Scientist: The surface this nanobody covers is a largely helical face of an acyl carrier protein from Bacillota, with hydrophobic side chains bordered by charged ones.

The target sequence is: MNNVEMKVVSILKEYSDKKDLSGAQILNNDFRGLGVNSLNFIKIVVAIEEEFDIVFDDSQINYELFGNVQDIVSLVEKELNNKEE

The starting nanobody is: QVQLVESGGGPVEAGGSLRLSCAASGRTLSILGMAWFRQAPGKEREFLSVLLKYFSEASIADSVKGRFTMSRDPAKITVYLQMNGLKPEDTAVYYCAALTLHGFSGNLGEEEYHDWGQGTQVTVSS

Folding the sequences together gives this model.
Amino acid sequence: MNNVEMKVVSILKEYSDKKDLSGAQILNNDFRGLGVNSLNFIKIVVAIEEEFDIVFDDSQINYELFGNVQDIVSLVEKELNNKEE
Amino acid sequence: QVQLVESGGGPVEAGGSLRLSCAASGRTLSILGMAWFRQAPGKEREFLSVLLKYFSEASIADSVKGRFTMSRDPAKITVYLQMNGLKPEDTAVYYCAALTLHGFSGNLGEEEYHDWGQGTQVTVSS
Repeated sequence: MNNVEMKVVSILKEYSDKKDLSGAQILNNDFRGLGVNSLNFIKIVVAIEEEFDIVFDDSQINYELFGNVQDIVSLVEKELNNKEE
Repeated sequence: QVQLVESGGGPVEAGGSLRLSCAASGRTLSILGMAWFRQAPGKEREFLSVLLKYFSEASIADSVKGRFTMSRDPAKITVYLQMNGLKPEDTAVYYCAALTLHGFSGNLGEEEYHDWGQGTQVTVSS
């Protein structure tokens, strides 16, 4: 796992009710499969923004549209690349 | 810490309208949502509305639904409370409050809000 993936996994372990999952199991799961409701989803997103010092576009964040954890990892990596430019 | 500053209060005639503003500053990245409360003399503080980050629509208390709406300025960390059809019973101090990542335990009770504005007085004459 790269640095972004490890930090996202760590945040998800803190806010998920599925405490026994490995990092790989978390990355390959969807938010609903991890027991993440819409309110906890917002907490996770904000925790990620704080960790990486980024701000997502409101149009890119939708609980119903995010299927899996890798989608938010990809969005973090995209925002980090934009910030560096 | 988040600092909140309300504005837009004042006297208004019954049936009139006011728009309150709340500007946030400080550690605004940690904000999960912003809310409006009010406290009338001799009454408990009453929840009015909350707008969560990344939600497009606010939750509005039944007591003011249809008369009050909440919105935000996407370019600024500012939320608004539009109050229409004002009545004398709407006379209160109106507070802005913030839910933050590090203070929020998963329920929306008043105790979950650790950052509050100083309040702005709204007085509705009959």

How does it sit there?

Colleague: The structures and binding outcomes here are all computed, not measured. Numbering each chain sequentially, the binder's L32 in CDR1 and L101 in CDR3 lie against the target's K43 and V46. In CDR2, K53 and Y54 meet the target's E49.

Scientist: What happens with F55G in CDR2 and H102R in CDR3?

Colleague: The prediction puts it about level, so the starting design remains the current lead. F55 loses its contact with the target's I42, and arginine does not replace H102's hydrogen bond to E50. Neither contact seems essential.

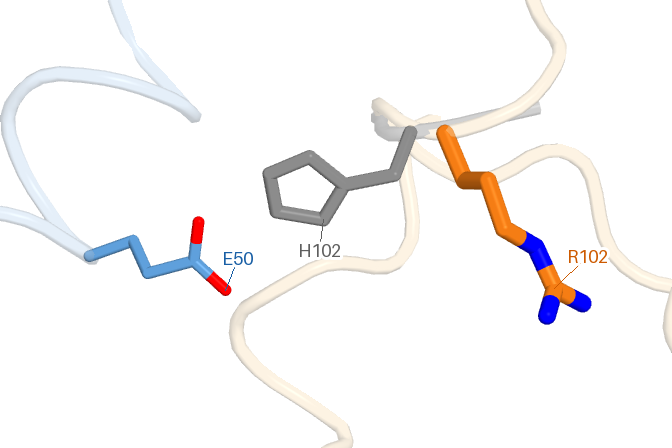
H102R is shown by the target's E50, with the old side chain gray, the new one orange and target residues blue. These views use one predicted model apiece and draw its polar contacts as dashes; the text counts only contacts that most of the models share.

Scientist: And K53I with Y54D, both in CDR2?

Colleague: That comes out behind, with no reliable binding pose predicted. K53 forms a salt bridge with the target's E49, while Y54 hydrogen-bonds to it and rests against I42, V45, D58 and I61. Removing a positive charge and adding a negative one probably suits this acidic patch poorly.

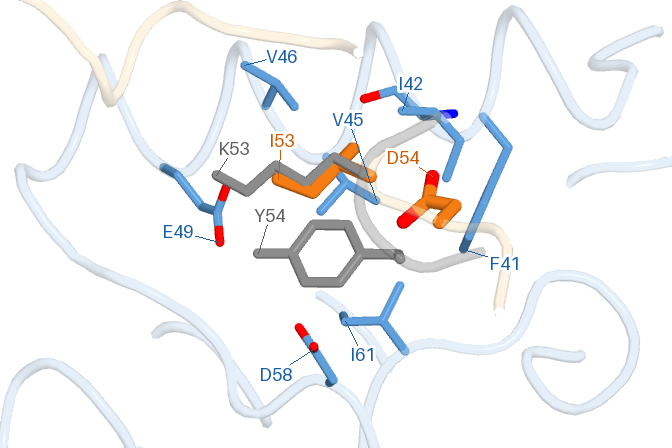
Y54D and K53I are overlaid on the earlier pose, near the target's I42, V45, E49, D58 and I61.

Scientist: What about L101P and H102N in CDR3?

Colleague: It falls behind, and its placement is uncertain. L101 covers the target's Y15, K43, V46 and A47, and H102 bonds to E50. Proline may shrink that coverage and constrain the loop, though asparagine could contribute too.

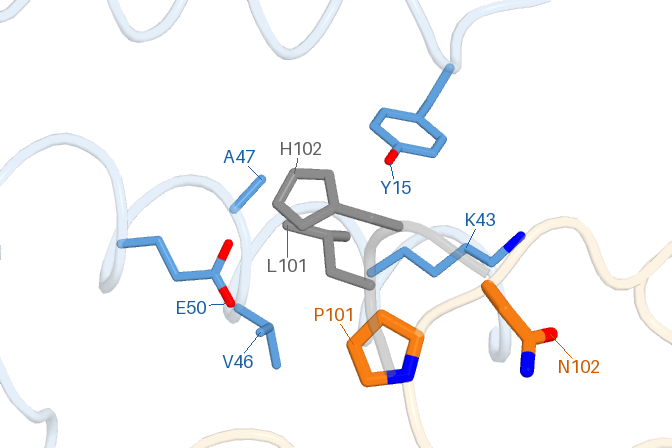
L101P and H102N appear with the target's Y15, K43, V46, A47 and E50.

Scientist: How do S30G in CDR1, S56G in CDR2 and F104W in CDR3 fare?

Colleague: They come out ahead and are carried forward. Tryptophan keeps phenylalanine's contacts with the target's L39 and K43 and adds a backbone hydrogen bond to K43. Position 30 still only grazes V46 and E50, position 56 makes no lasting contact, and the binder's L29 now meets the target's D53. The larger ring may cover more nonpolar surface, but the glycines could also help by letting the loops adjust.

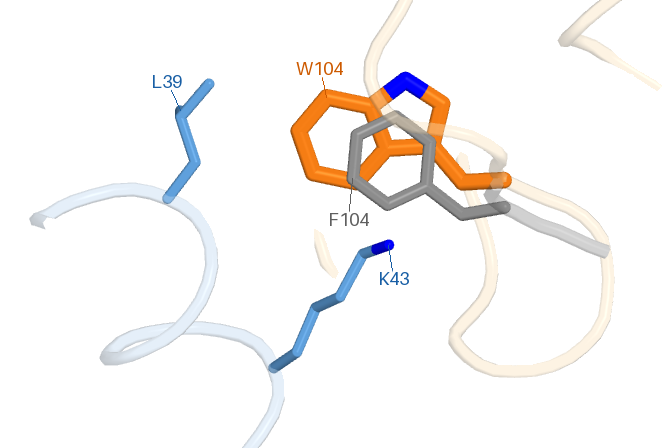
F104W is drawn beside the target's L39 and K43.

Scientist: What does L29K in CDR1 do alongside F55Y?

Colleague: The pair lands behind the current lead. Lysine turns L29's contact with the target's D53 into a salt bridge and touches V55. Tyrosine keeps I42 and hydrogen-bonds to the S38 backbone, but loses L39. The binder's R27 also pairs with E50. These gains don't explain the result, although polar groups must shed water to bind, which can cancel their benefit.

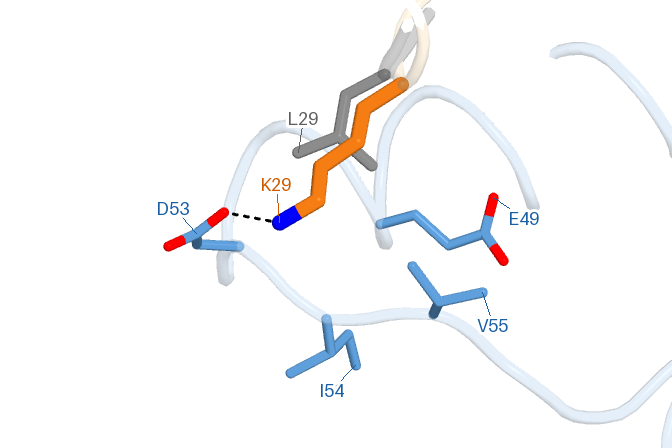
L29K is shown with the target's E49, D53, I54 and V55.

Scientist: And F55E with T100A in CDR3?

Colleague: This step comes out ahead and becomes the current lead. Of F55's partners on the target, S38, L39 and I42, glutamate keeps only I42. Position 100 has no lasting contact either way. The binder's K53 gains V46, while Y54 leaves I42. CDR2 may settle differently, but neither change can be credited alone.

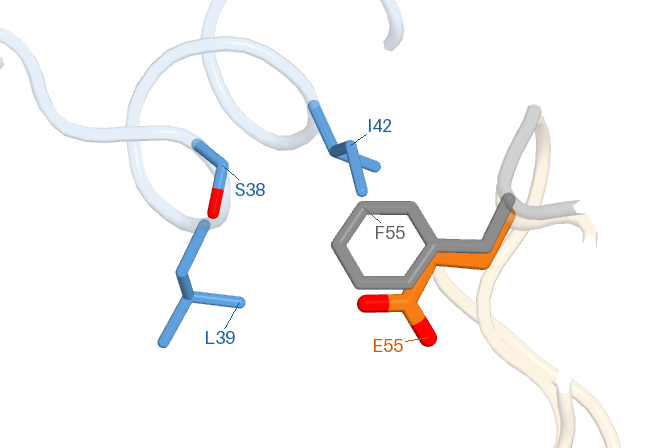
F55E appears near the target's S38, L39 and I42.

Scientist: Suppose CDR2 takes K53N and E55L.

Colleague: Then the prediction puts it behind. Leucine extends from the target's I42 to S38 and Y63, and the binder's Y54 gains contact with F56. But asparagine merely brushes I42, giving up lysine's contact with V46 and its salt bridge to E49. That loss plausibly outweighs the gains.

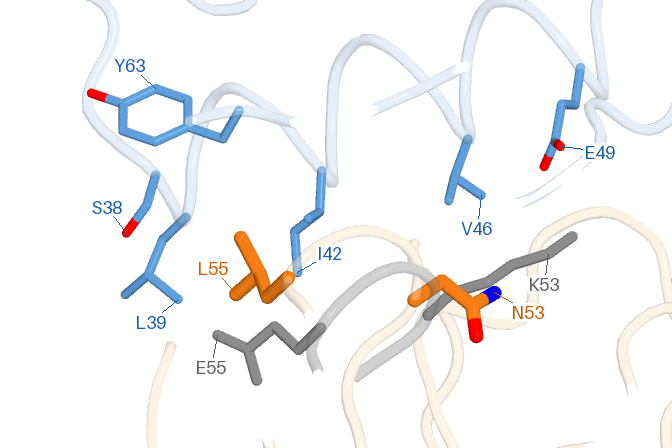
E55L and K53N are shown among the target's S38, L39, I42, V46, E49 and Y63.

Scientist: What about S105T and Y113F in CDR3?

Colleague: That comes out ahead, and both changes stay in the current lead. Neither position touches the target consistently, before or after. The binder's R27 in CDR1 gains a salt bridge to the target's D53, so the effect may be indirect, through loop shape.

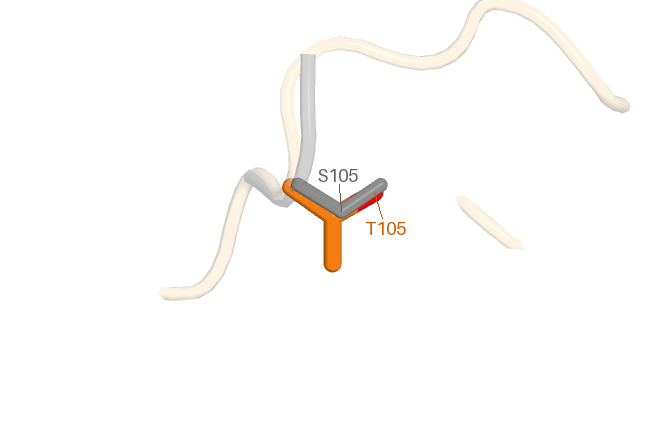
S105T is shown with no target residue close enough to draw.

Scientist: How do L32Q, K53N and L101I do, one in each CDR?

Colleague: They come out far behind, without a dependable pose. L32 lies on the target's I42, K43 and V46, K53 on V46 and E49, and L101 on K43, V46 and A47. Making the first polar, uncharging the second and reshaping the third probably disrupts the cluster around V46.

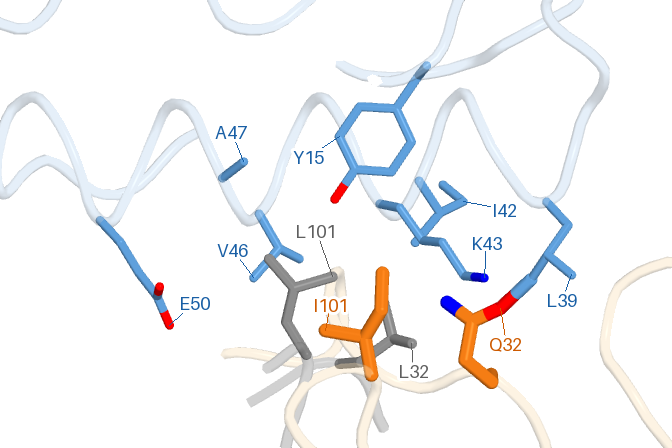
L101I and L32Q appear by the target's I42, K43, V46 and A47.

Scientist: And L29R, Y54V and L101V?

Colleague: Far behind in the prediction, with no clear placement. L29 rests on the target's E49 and D53. Y54 spans V45, D58 and I61 and hydrogen-bonds to E49 and the F56 backbone. Valine lacks its ring and hydroxyl, and is shorter than L101 too, so lost reach is a likely factor.

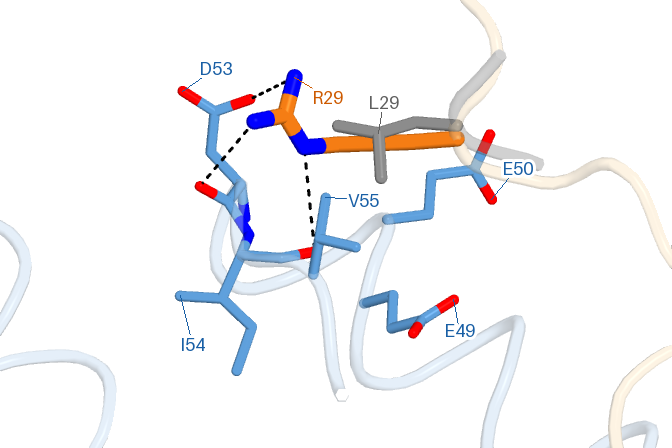
L29R is drawn near the target's E49, E50, D53, I54 and V55.

Scientist: What if CDR1 takes L29S and G30K?

Colleague: It trails by a wide margin, and the pose is unresolved. Serine offers little of L29's surface against the target's E49 and D53. Lysine might seem suited to nearby E50, but could crowd a spot where glycine just skims V46 and E50.

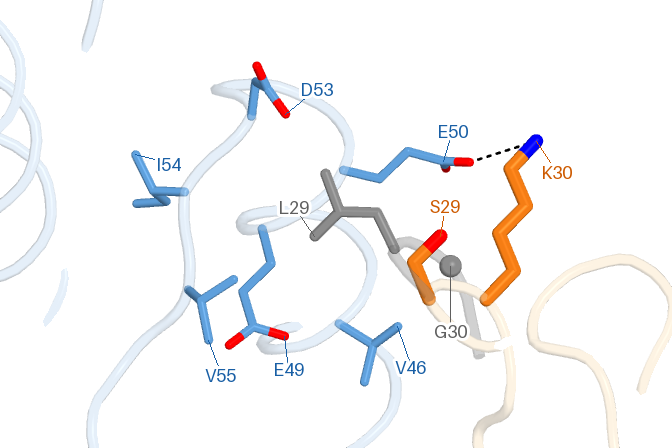
L29S and G30K are shown with the target's V46, E49, E50 and D53.

Scientist: How about G30F with W104Y?

Colleague: That comes out far behind, with no trustworthy pose. Phenylalanine adds bulk by the target's V46 and E50, while tyrosine puts a smaller ring and a hydroxyl where W104 meets L39 and K43. Either could be responsible.

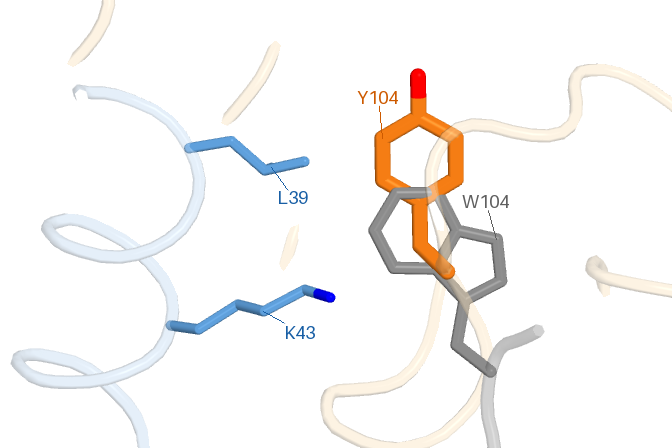
W104Y appears beside the target's L39 and K43.

Scientist: And L52M in CDR2 with W104Q?

Colleague: The prediction places it behind. L52 sits against the target's I42, whereas methionine only grazes I42 and L39. Glutamine loses L39 and scarcely reaches K43. The binder's R27 also loses its salt bridge, and K53 leaves V46. The hydrophobic contacts appear to loosen overall.

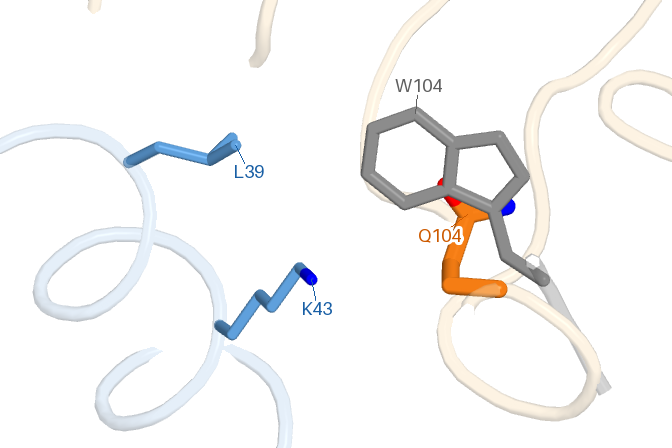
W104Q is drawn with the target's L39 and K43.

Scientist: What about restoring the starting residues with G30S and W104F?

Colleague: That comes out behind. Serine hydrogen-bonds to the target's E50 and phenylalanine keeps L39 and K43, but the binder's R27 loses D53 and L29 loses E49. This supports G30 and W104 as a pair, without separating their effects.

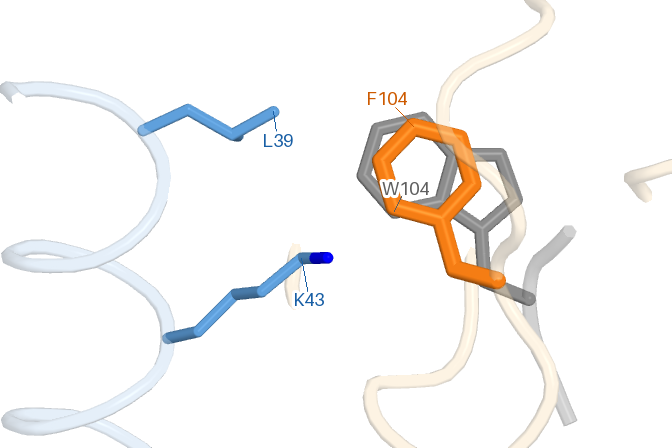
W104F is shown against the target's L39 and K43.

Scientist: How do I31V in CDR1 and L101F fare?

Colleague: They finish far behind. Position 31 brushes the target's V46 either way. Phenylalanine keeps K43, V46 and A47 and adds Y15, while the binder's K53 loses V46. The ring may displace its neighbors, but the contacts don't explain so large a drop.

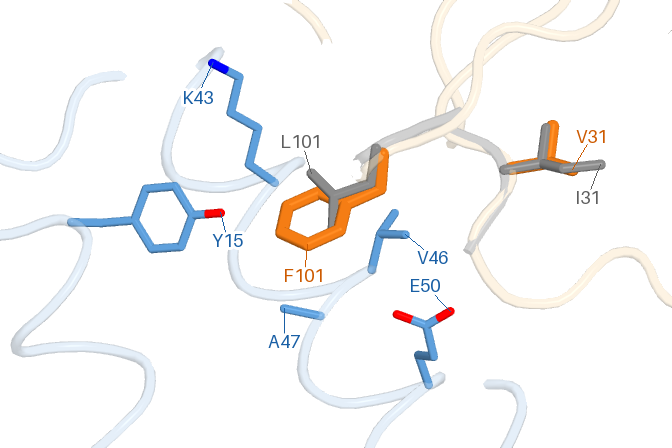
L101F and I31V appear near the target's Y15, K43, V46, A47 and E50.

Scientist: And G30N with W104D?

Colleague: The prediction leaves it far behind, with its position in doubt. Aspartate could in principle pair with the target's K43, but cannot cover L39 and lysine's carbon chain as tryptophan does. Asparagine also adds bulk near V46 and E50.

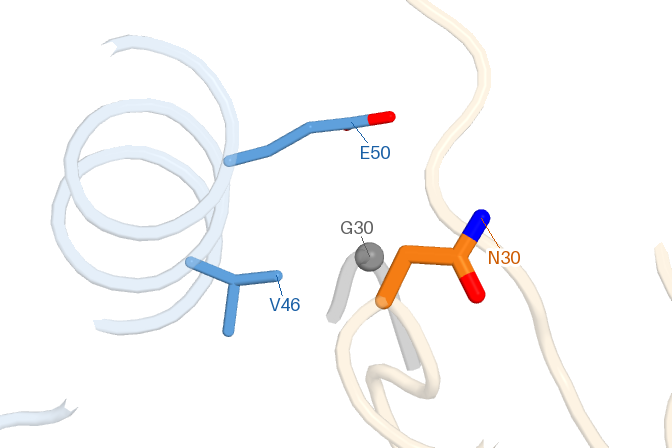
G30N is drawn beside the target's V46 and E50.

Scientist: What happens with R27G, L32Q and L101F?

Colleague: That comes out far behind, and no convincing pose emerges. Glycine cannot make R27's salt bridge to the target's D53. The other changes replace the leucines around K43 and V46 with a polar group and a bulky ring, probably disturbing both the center and the edge of the interface.

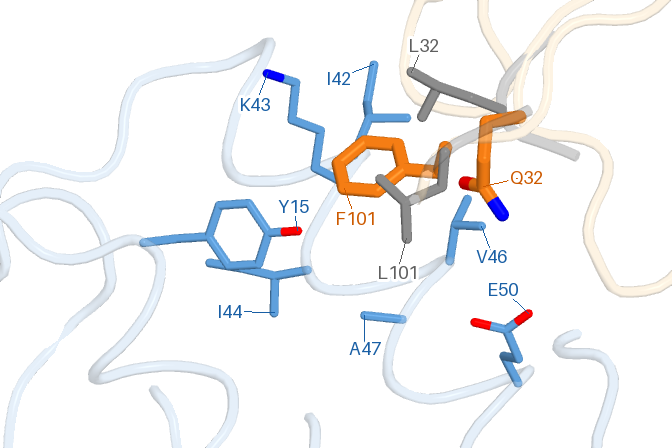
L101F and L32Q are overlaid on the earlier pose, near the target's Y15, I42, K43, V46 and A47.

Scientist: So which design is best overall?

Colleague: The one carrying S30G, F55E, S56G, T100A, F104W, S105T and Y113F. It comes out far ahead of the start in the prediction, with moderate confidence in its interface.

Its sequence is: QVQLVESGGGPVEAGGSLRLSCAASGRTLGILGMAWFRQAPGKEREFLSVLLKYEGEASIADSVKGRFTMSRDPAKITVYLQMNGLKPEDTAVYYCAALALHGWTGNLGEEEFHDWGQGTQVTVSS

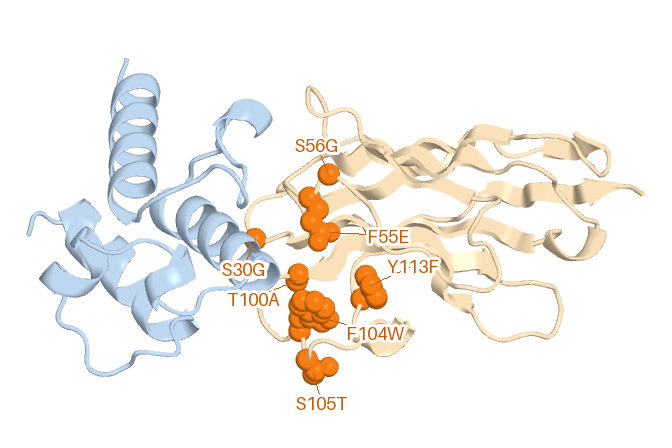
The whole final complex shows the target in pale blue, the binder in pale orange and the changed side chains as orange spheres.

Scientist: What does this target want from a binder?

Colleague: The predictions favor hydrophobic cover over the target's I42, K43, V46 and A47, supplied by the binder's L32, L52 and L101, with the broad ring of W104 over L39 and K43. Along the acidic edge, they favor a positive K53 and a hydrogen-bonding aromatic Y54 at the target's E49. The binder's R27 and L29 meet the target's D53, and framework P74 touches D58. Glycine is favored at binder position 30, while 55 needs no aromatic ring and H102's bond to E50 looks dispensable.

Since the changes come in groups, these preferences are inferences. They argue against polar replacements in the hydrophobic center, reshaping L101, crowding position 30 and giving up the contacts with E49. An extra salt bridge or hydrogen bond does not by itself ensure better predicted binding.